The starting design is a 93-residue minibinder that sits against the strands of its target, a PAC domain-containing protein from Enterobacteriaceae. Nothing here is measured in a lab: the structures and the effects of mutations are all computational predictions.

Target sequence: MTDRFLITPHSTTLTYRIGEGEEITQEIPLYIVFDIISQEIVGIYGSLEEAQLKKAELEEKLKSTLRPRMR

Starting design: SIEFLGFSKEEKRRFDLLIEIMKKRGLEPILDKLIKKGIRAITLFHIFFLYFYNRTKSKNPDLSDEEVAEMFVDKMEERGLEVSENGGVYFAS

Predicted starting complex, target first:
């Protein structure tokens, strides 16, 4: 498996009220970063760009951790 | 006061329980970050816990809601929960 971290796009509807005001409804995109090995969600983001940056960071951290340290 | 209407009564109660446990265990600075980032960050955090809850209960149906919330807080402490500039919610490690 070449990708440990998966990004899953979702859309959810947020409905809320402030005080006694009117209901507010918004569509909210979410991008879930999931670790296949641990079977755990790492994070949930509102943009694909942020999710991709986190995935790249985690994959870079894995390469640094798995490589022999020179110093 | 903000009331989230898209979550069930039980989902709201479980989230309130999580918030109570976070306060007891000294995690109010994270709550402050979420509030400062606004309703989207709070919502993503709520959804993060909802997914964690559903997956955890699926694997361990006998756990109480308090036990599941304590487990989520354990993960937050162990891995470090962070909030991104745009309101994403994630484990630092």
């Amino acid at each position: 498996m070449t990708d440990r971290f998966l990004i899953t796009p979702h859309s959810t509807t947020l409905t809320y009220r402030i005080g006694e005001g009117e209901e507010i409804t918004q569509e909210i995109p979410l991008y879930i970063v999931f670790d296949i090995i641990s079977q755990e969600i790492v994070g949930i983001y509102g943009s694909l760009e942020e999710a991709q940056l986190k995935k790249a960071e985690l994959e870079e951290k894995l390469k640094s951790t798995l490589r022999p340290r020179m110093r | 006061s903000i009331e989230f209407l898209g979550f069930s009564k039980e989902e709201k109660r479980r989230f309130d329980l999580l918030i109570e446990i976070m306060k007891k265990r000294g995690l109010e600075p994270i709550l402050d970050k979420l509030i400062k980032k606004g309703i989207r960050a709070i919502t993503l955090f709520h959804i993060f816990f909802l997914y964690f809850y559903n997956r955890t209960k699926s694997k361990n149906p006998d756990l109480s809601d308090e036990e599941v919330a304590e487990m989520f807080v354990d993960k937050m402490e162990e891995r470090g929960l962070e909030v991104s500039e745009n309101g994403g919610v994630y484990f630092a490690s």

The binder's N-terminal segment pairs backbone to backbone with target Thr15, Arg17 and Gly19, and its last strand does the same with target Val42 and Ile44. Its third helix lays Leu44, Phe48 and Tyr51 against a largely hydrophobic stretch of the target, from Ile41 to Tyr45. Binder Lys75 and Arg79 form salt bridges with target Glu40, while binder Ser84 and Asn86 hydrogen-bond to target Glu50. Mutations are always in the binder, and each variant is compared with the parent sequence, the best design up to that point.

The first variant combines G6N, R55F and S93Y, and is predicted to be damaging. Binder Asn6 adds hydrogen bonds to the target backbone, and Tyr93 reaches target Asp35, Val42, Leu58 and Leu62. Binder Phe55 stays against target Phe34 but cannot supply arginine's hydrogen bond to the backbone of target Gln39. The third helix also loses some contact with target Ile41 and Ile44, which may outweigh the gains in the loops.

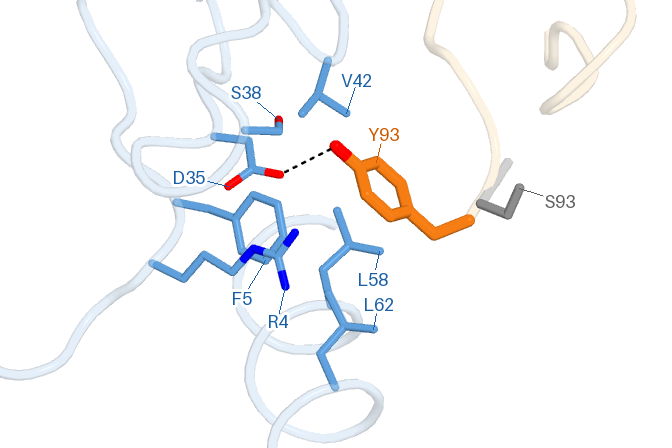
S93Y is shown near target Asp35, Val42, Leu58 and Leu62, with the old side chain gray, the new one orange and the target's residues blue. The close-ups each come from a single predicted structure, whose polar contacts are dashed; the text follows the consensus of the predictions, so the two can differ.

Together, I39R, R40V and N86Y are predicted to be damaging. Binder Arg39 still touches target Tyr16, and position 40 goes from grazing the target to making no lasting contact. Binder Tyr86 hydrogen-bonds to target Glu50 through its backbone, where asparagine uses its side chain. Losing that side-chain bond or putting a charge in place of a hydrophobic residue could each contribute.

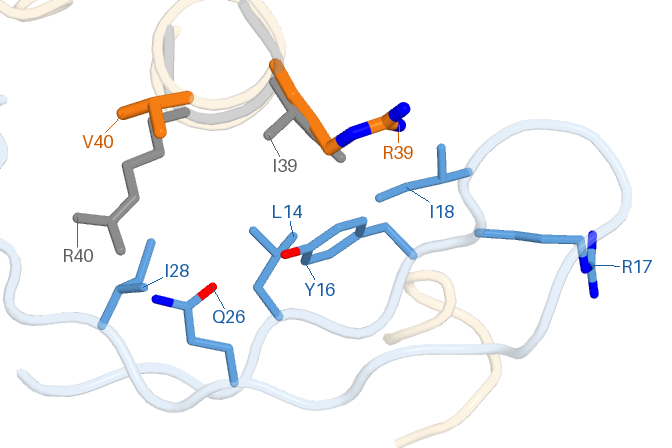
I39R and R40V are shown with target Leu14, Tyr16, Gln26 and Ile28.

The pair G88Y and A92W is predicted to be severely damaging. In the parent sequence, binder Gly88 just brushes target Ile44, Tyr45 and Glu50, and binder Ala92 lies close to target Lys54 and Lys61. The variant cannot be placed reliably on the target, so there are no new contacts to interpret. There may be too little room for large rings around the binder's last strand.

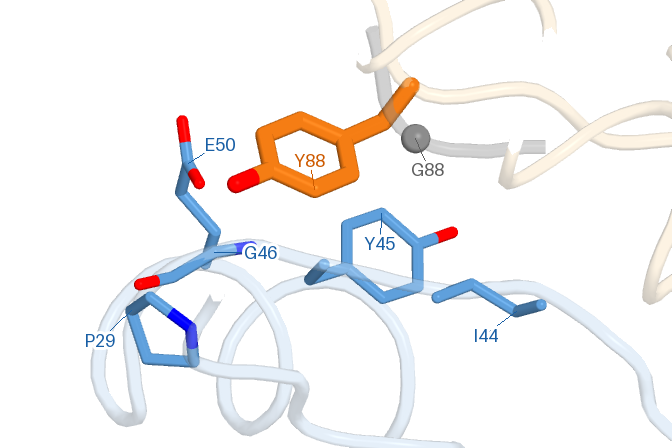
G88Y is shown beside target Ile44, Tyr45, Gly46 and Glu50.

R40I, on its own, is predicted to be advantageous. Where the binder's arginine only skims target Gln26 and Ile28, isoleucine settles against Ile28. A branched hydrocarbon suits that nonpolar neighbour, and the steadier contact probably explains the gain. R40I enters the parent sequence.

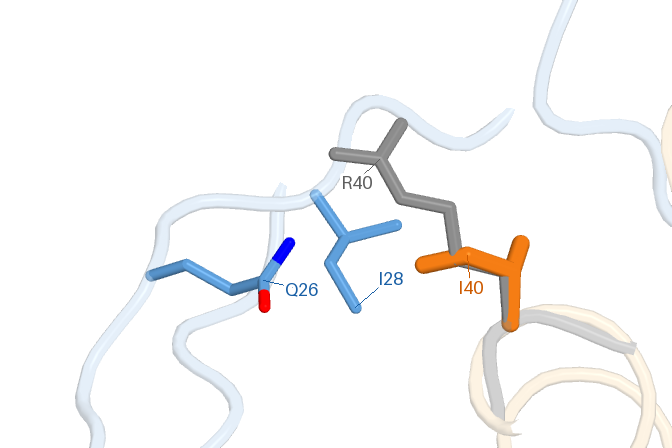
R40I is shown with target Gln26 and Ile28.

Adding F7W and R55A is predicted to be advantageous, and both are carried forward. Neither ring at binder position 7 has a lasting contact with the target, and Ala55 gives up arginine's contacts with target Phe34 and Gln39. The only new contact is between binder Ile47 and target Thr12. These changes do not readily explain the improvement, and neither mutation can be credited alone.

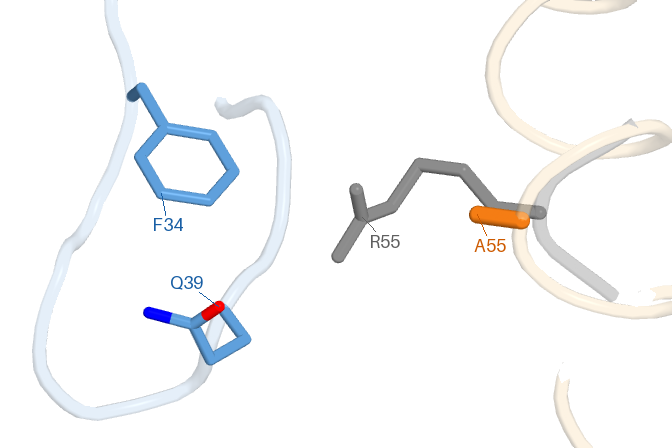
R55A is shown with target Phe34 and Gln39.

A variant with E3Y, R79V and V89S is predicted to be strongly damaging. Binder positions 3 and 89 keep their backbone pairing, but the salt bridges from binder Glu3 to target Arg17 and from binder Arg79 to target Glu40 disappear. Tyr3 instead lies against target Arg17 and Gly19, and some packing is lost at target Val42 and Tyr45. The missing charge pairs may matter, as may serine's lower preference for strands compared with valine.

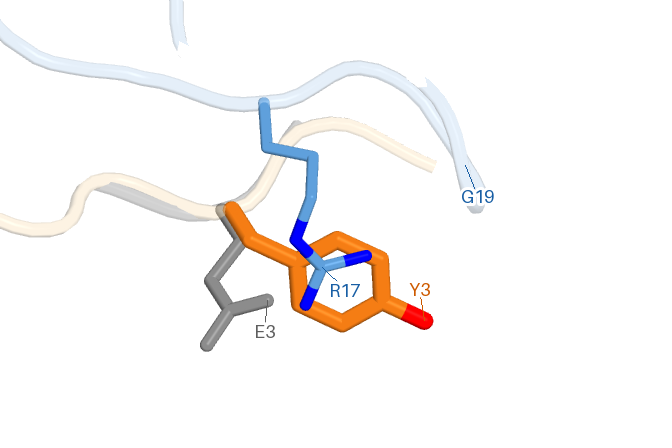
E3Y is shown next to target Arg17 and Gly19.

The single mutation L5Q is predicted to be damaging. Binder Leu5 spans target Thr15, Tyr16, Arg17 and Glu23, whereas glutamine keeps only the packing and backbone hydrogen bond with Thr15. The likely cost is giving up leucine's broad nonpolar contact without gaining a polar bond in return.

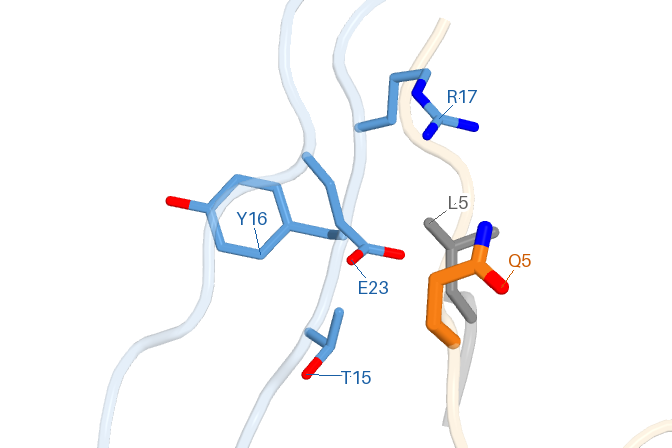
L5Q is shown among target Thr15, Tyr16, Arg17 and Glu23.

The combination of I39P, L44F and Y51H is predicted to be advantageous. Binder Phe44 keeps leucine's contacts with target Ile44 and Tyr45 and extends to Leu30 and Gly46. Binder Pro39 holds on to target Tyr16 but lets go of Leu14, and His51 retains only target Ile41 among tyrosine's partners. Binder Ile47 shifts from target Thr12 and Leu30 to Ile44. Fuller coverage of the hydrophobic patch by an aromatic ring is a plausible cause, though this variant does not isolate it. All three mutations join the parent sequence.

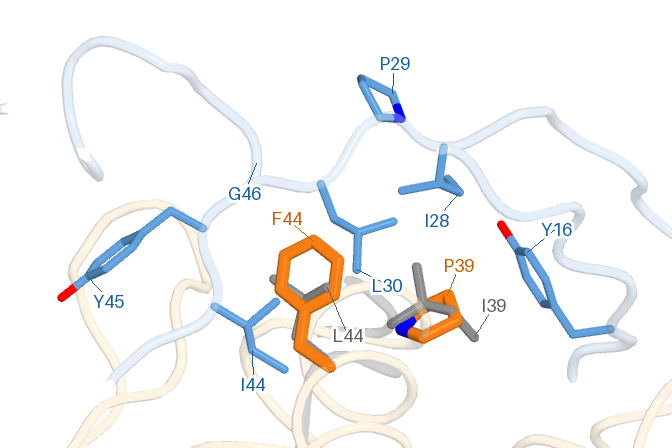
L44F and I39P are shown with target Tyr16, Leu30, Ile44, Tyr45 and Gly46.

F44L, F48M and G88K together are predicted to be severely damaging. Binder Leu44 falls short of target Tyr45 and Gly46, and Met48 loses target Val42. Binder Lys88 leans on target Tyr45 and forms a salt bridge with Glu50, while binder Asn86 loses its packing against that glutamate. The new charge pair does not rescue the variant, which may suffer from thinner hydrophobic coverage, from losing the glycine, or both.

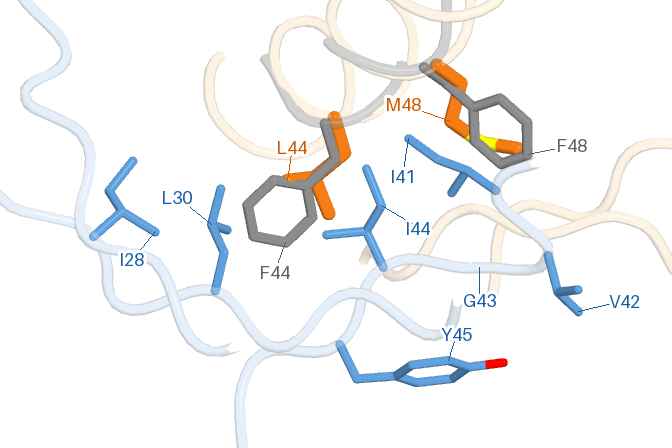
F44L and F48M are shown with target Leu30, Ile41, Val42, Ile44 and Tyr45.

The set I40R, F44Y and F48M is predicted to be tolerated, with no clear change, so the parent sequence stays. Binder Arg40 maintains contact with target Ile28. Binder Tyr44 covers the same patch as phenylalanine and adds a hydrogen bond to the backbone of target Pro29. Met48 again loses target Val42, which suggests that F48M is not the main problem in the preceding variant.

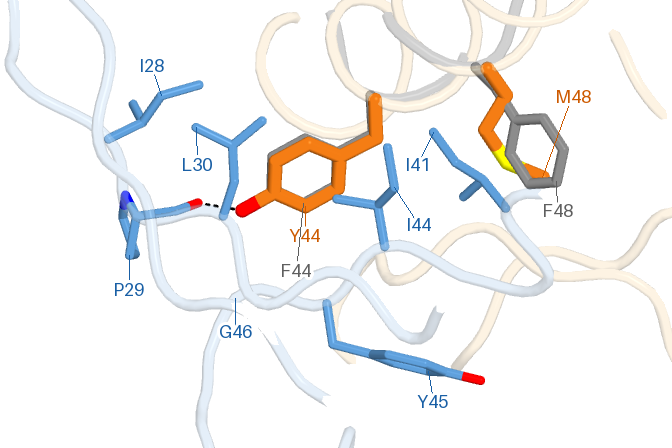
F44Y and F48M are shown with target Pro29, Leu30, Ile41, Ile44 and Tyr45.

Pairing F48S with R79Y is predicted to be tolerated, and neither is kept. The small binder Ser48 hardly reaches target Ile41 and Ile44, and Tyr79 drops the salt bridge to target Glu40. Both original contacts thus appear dispensable, perhaps because other helix residues still cover the strand and binder Lys75 still pairs with the glutamate.

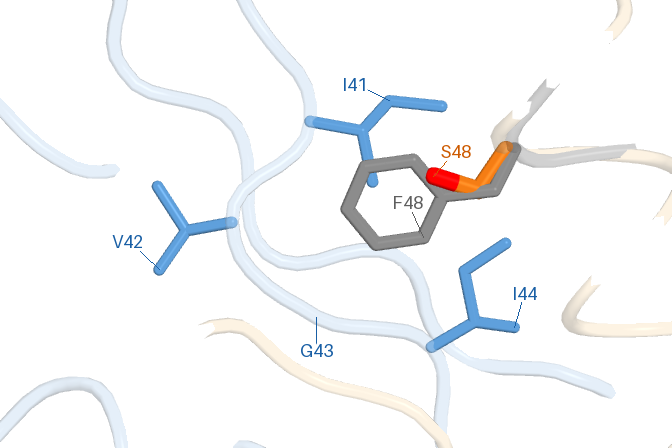
F48S is shown beside target Ile41, Val42, Gly43 and Ile44.

E3P with P39I is predicted to be damaging. Binder Pro3 loses both the salt bridge and the backbone pairing with target Arg17, and the neighbouring binder Ser1 and Ile2 lose target Gly19 and Tyr16, respectively. Binder Ile39 touches target Leu14 in place of Tyr16. Proline has no amide hydrogen and fits poorly in a strand, so fraying of the N-terminal pairing is a likely cause, although P39I may contribute.

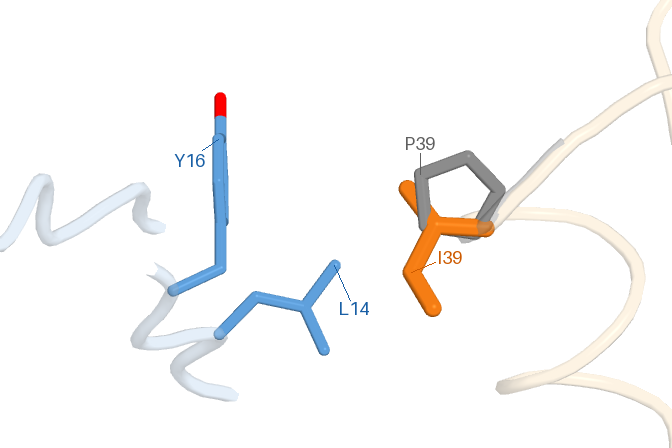
P39I is shown with target Leu14 and Tyr16.

By itself, the reversion I40R is predicted to be tolerated, and the parent sequence keeps isoleucine. The binder's arginine now rests against target Ile28, presumably through the hydrocarbon part of its side chain, whereas in the starting design it only skims that residue. The benefit of isoleucine therefore seems to depend on the surrounding sequence.

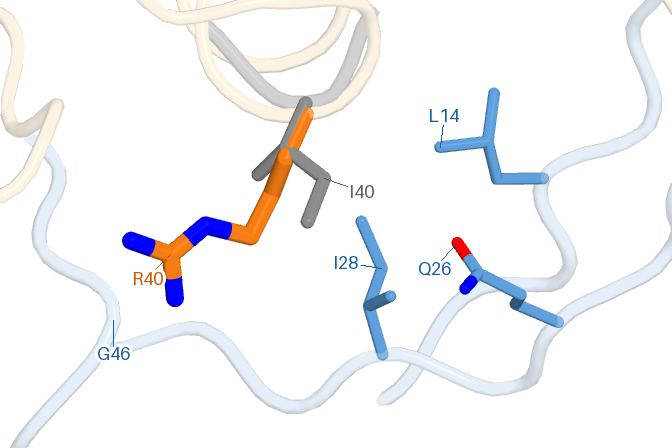
I40R is shown with target Leu14, Gln26, Ile28 and Gly46.

A variant carrying I40R, F48M and N86G is predicted to be tolerated, without a gain to carry forward. Binder Arg40 keeps target Ile28, and Met48 keeps target Ile41 and Ile44. Binder Gly86 gives up asparagine's hydrogen bond and most of its contact with target Glu50, so that interaction appears to contribute little here.

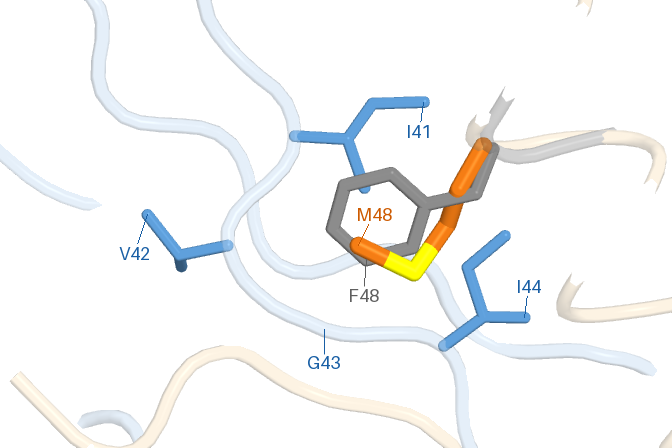
F48M is shown against target Ile41, Val42, Gly43 and Ile44.

Combining L5N and G88L is predicted to be severely damaging. No dependable arrangement of the complex emerges, so contacts cannot explain the result. Asparagine may forfeit the packing of binder Leu5, as glutamine does, and leucine may crowd the spot where binder Gly88 approaches target Ile44 and Tyr45.

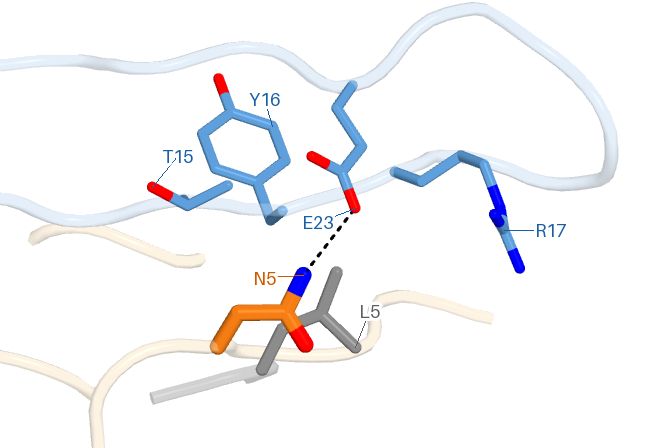
L5N is shown with target Thr15, Tyr16, Arg17 and Glu23.

L5S, F44Y and F48L are together predicted to be tolerated, leaving the parent sequence unchanged. Binder Ser5 loses much of leucine's packing but keeps target Thr15 and, unlike glutamine, hydrogen-bonds to target Glu23. Binder Tyr44 again bonds to the backbone of target Pro29, while Leu48 touches only target Ile41. The new hydrogen bonds, along with extra packing by binder Phe4 and Thr43, may offset the losses.

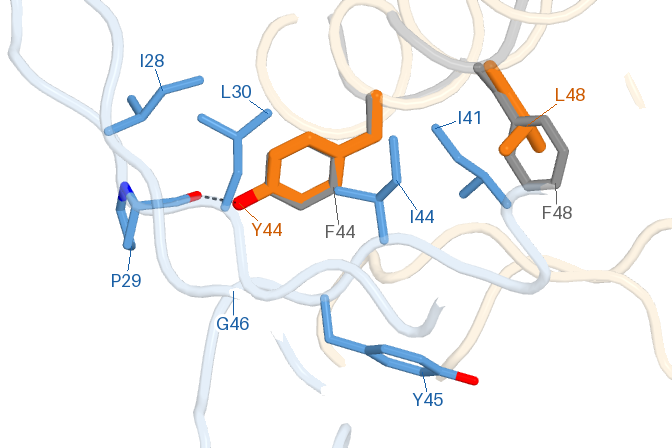
F44Y and F48L are shown with target Pro29, Leu30, Ile41, Ile44 and Tyr45.

I47F with K75H is predicted to be tolerated and is not adopted. Binder Phe47 meets target Thr12 and Leu30 in place of Ile44, and binder His75 replaces the salt bridge to target Glu40 with a hydrogen bond. Each exchanges one contact for a related kind, which may be why little changes.

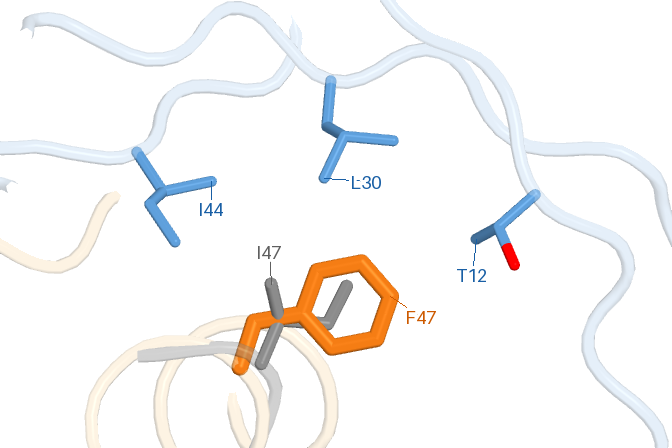
I47F is shown with target Thr12, Leu30 and Ile44.

The best design overall carries F7W, I39P, R40I, L44F, Y51H and R55A. It is predicted to be far better than the starting design, and its interface is modelled with confidence.

Final design: SIEFLGWSKEEKRRFDLLIEIMKKRGLEPILDKLIKKGPIAITFFHIFFLHFYNATKSKNPDLSDEEVAEMFVDKMEERGLEVSENGGVYFAS

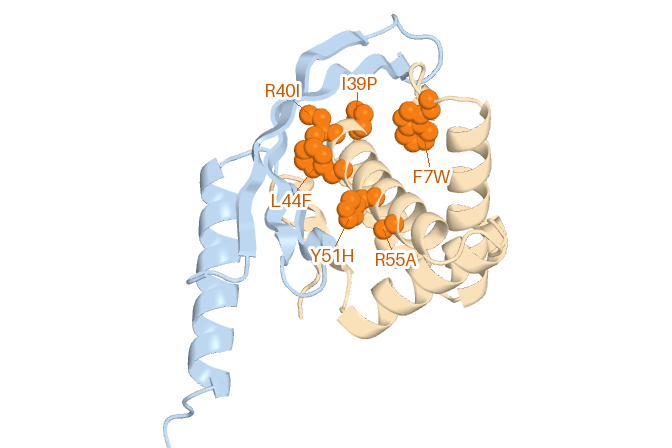
The whole final complex is shown with the target pale blue, the binder pale orange and the side chains that differ from the start as orange spheres.

Against this target, the predictions favor a binder that pairs with a target strand at each end and fills the space between with a largely nonpolar helix face. Binder Ser1, Glu3 and Leu5 carry one backbone pairing, and Val89 and Phe91 the other. On the helix, they favor phenylalanine or tyrosine at binder position 44, covering target Leu30, Ile44, Tyr45 and Gly46, and a side chain at position 40 that rests on target Ile28, which isoleucine does more consistently than arginine. Binder Trp7, Pro39, His51 and Ala55 belong to favored combinations, but their separate worth is unknown.

The predictions also favor keeping binder Glu3 opposite target Arg17, and leucine at binder position 5, although serine is tolerated there in one combination. Binder positions 47, 48, 75, 79 and 86 each accept a substitution in at least one variant. The changes to avoid are glutamine at binder position 5, proline within the N-terminal strand, and bulky replacements for binder Gly88. The last two are inferred from combined mutations, but every variant that replaces that glycine is predicted to be severely damaging.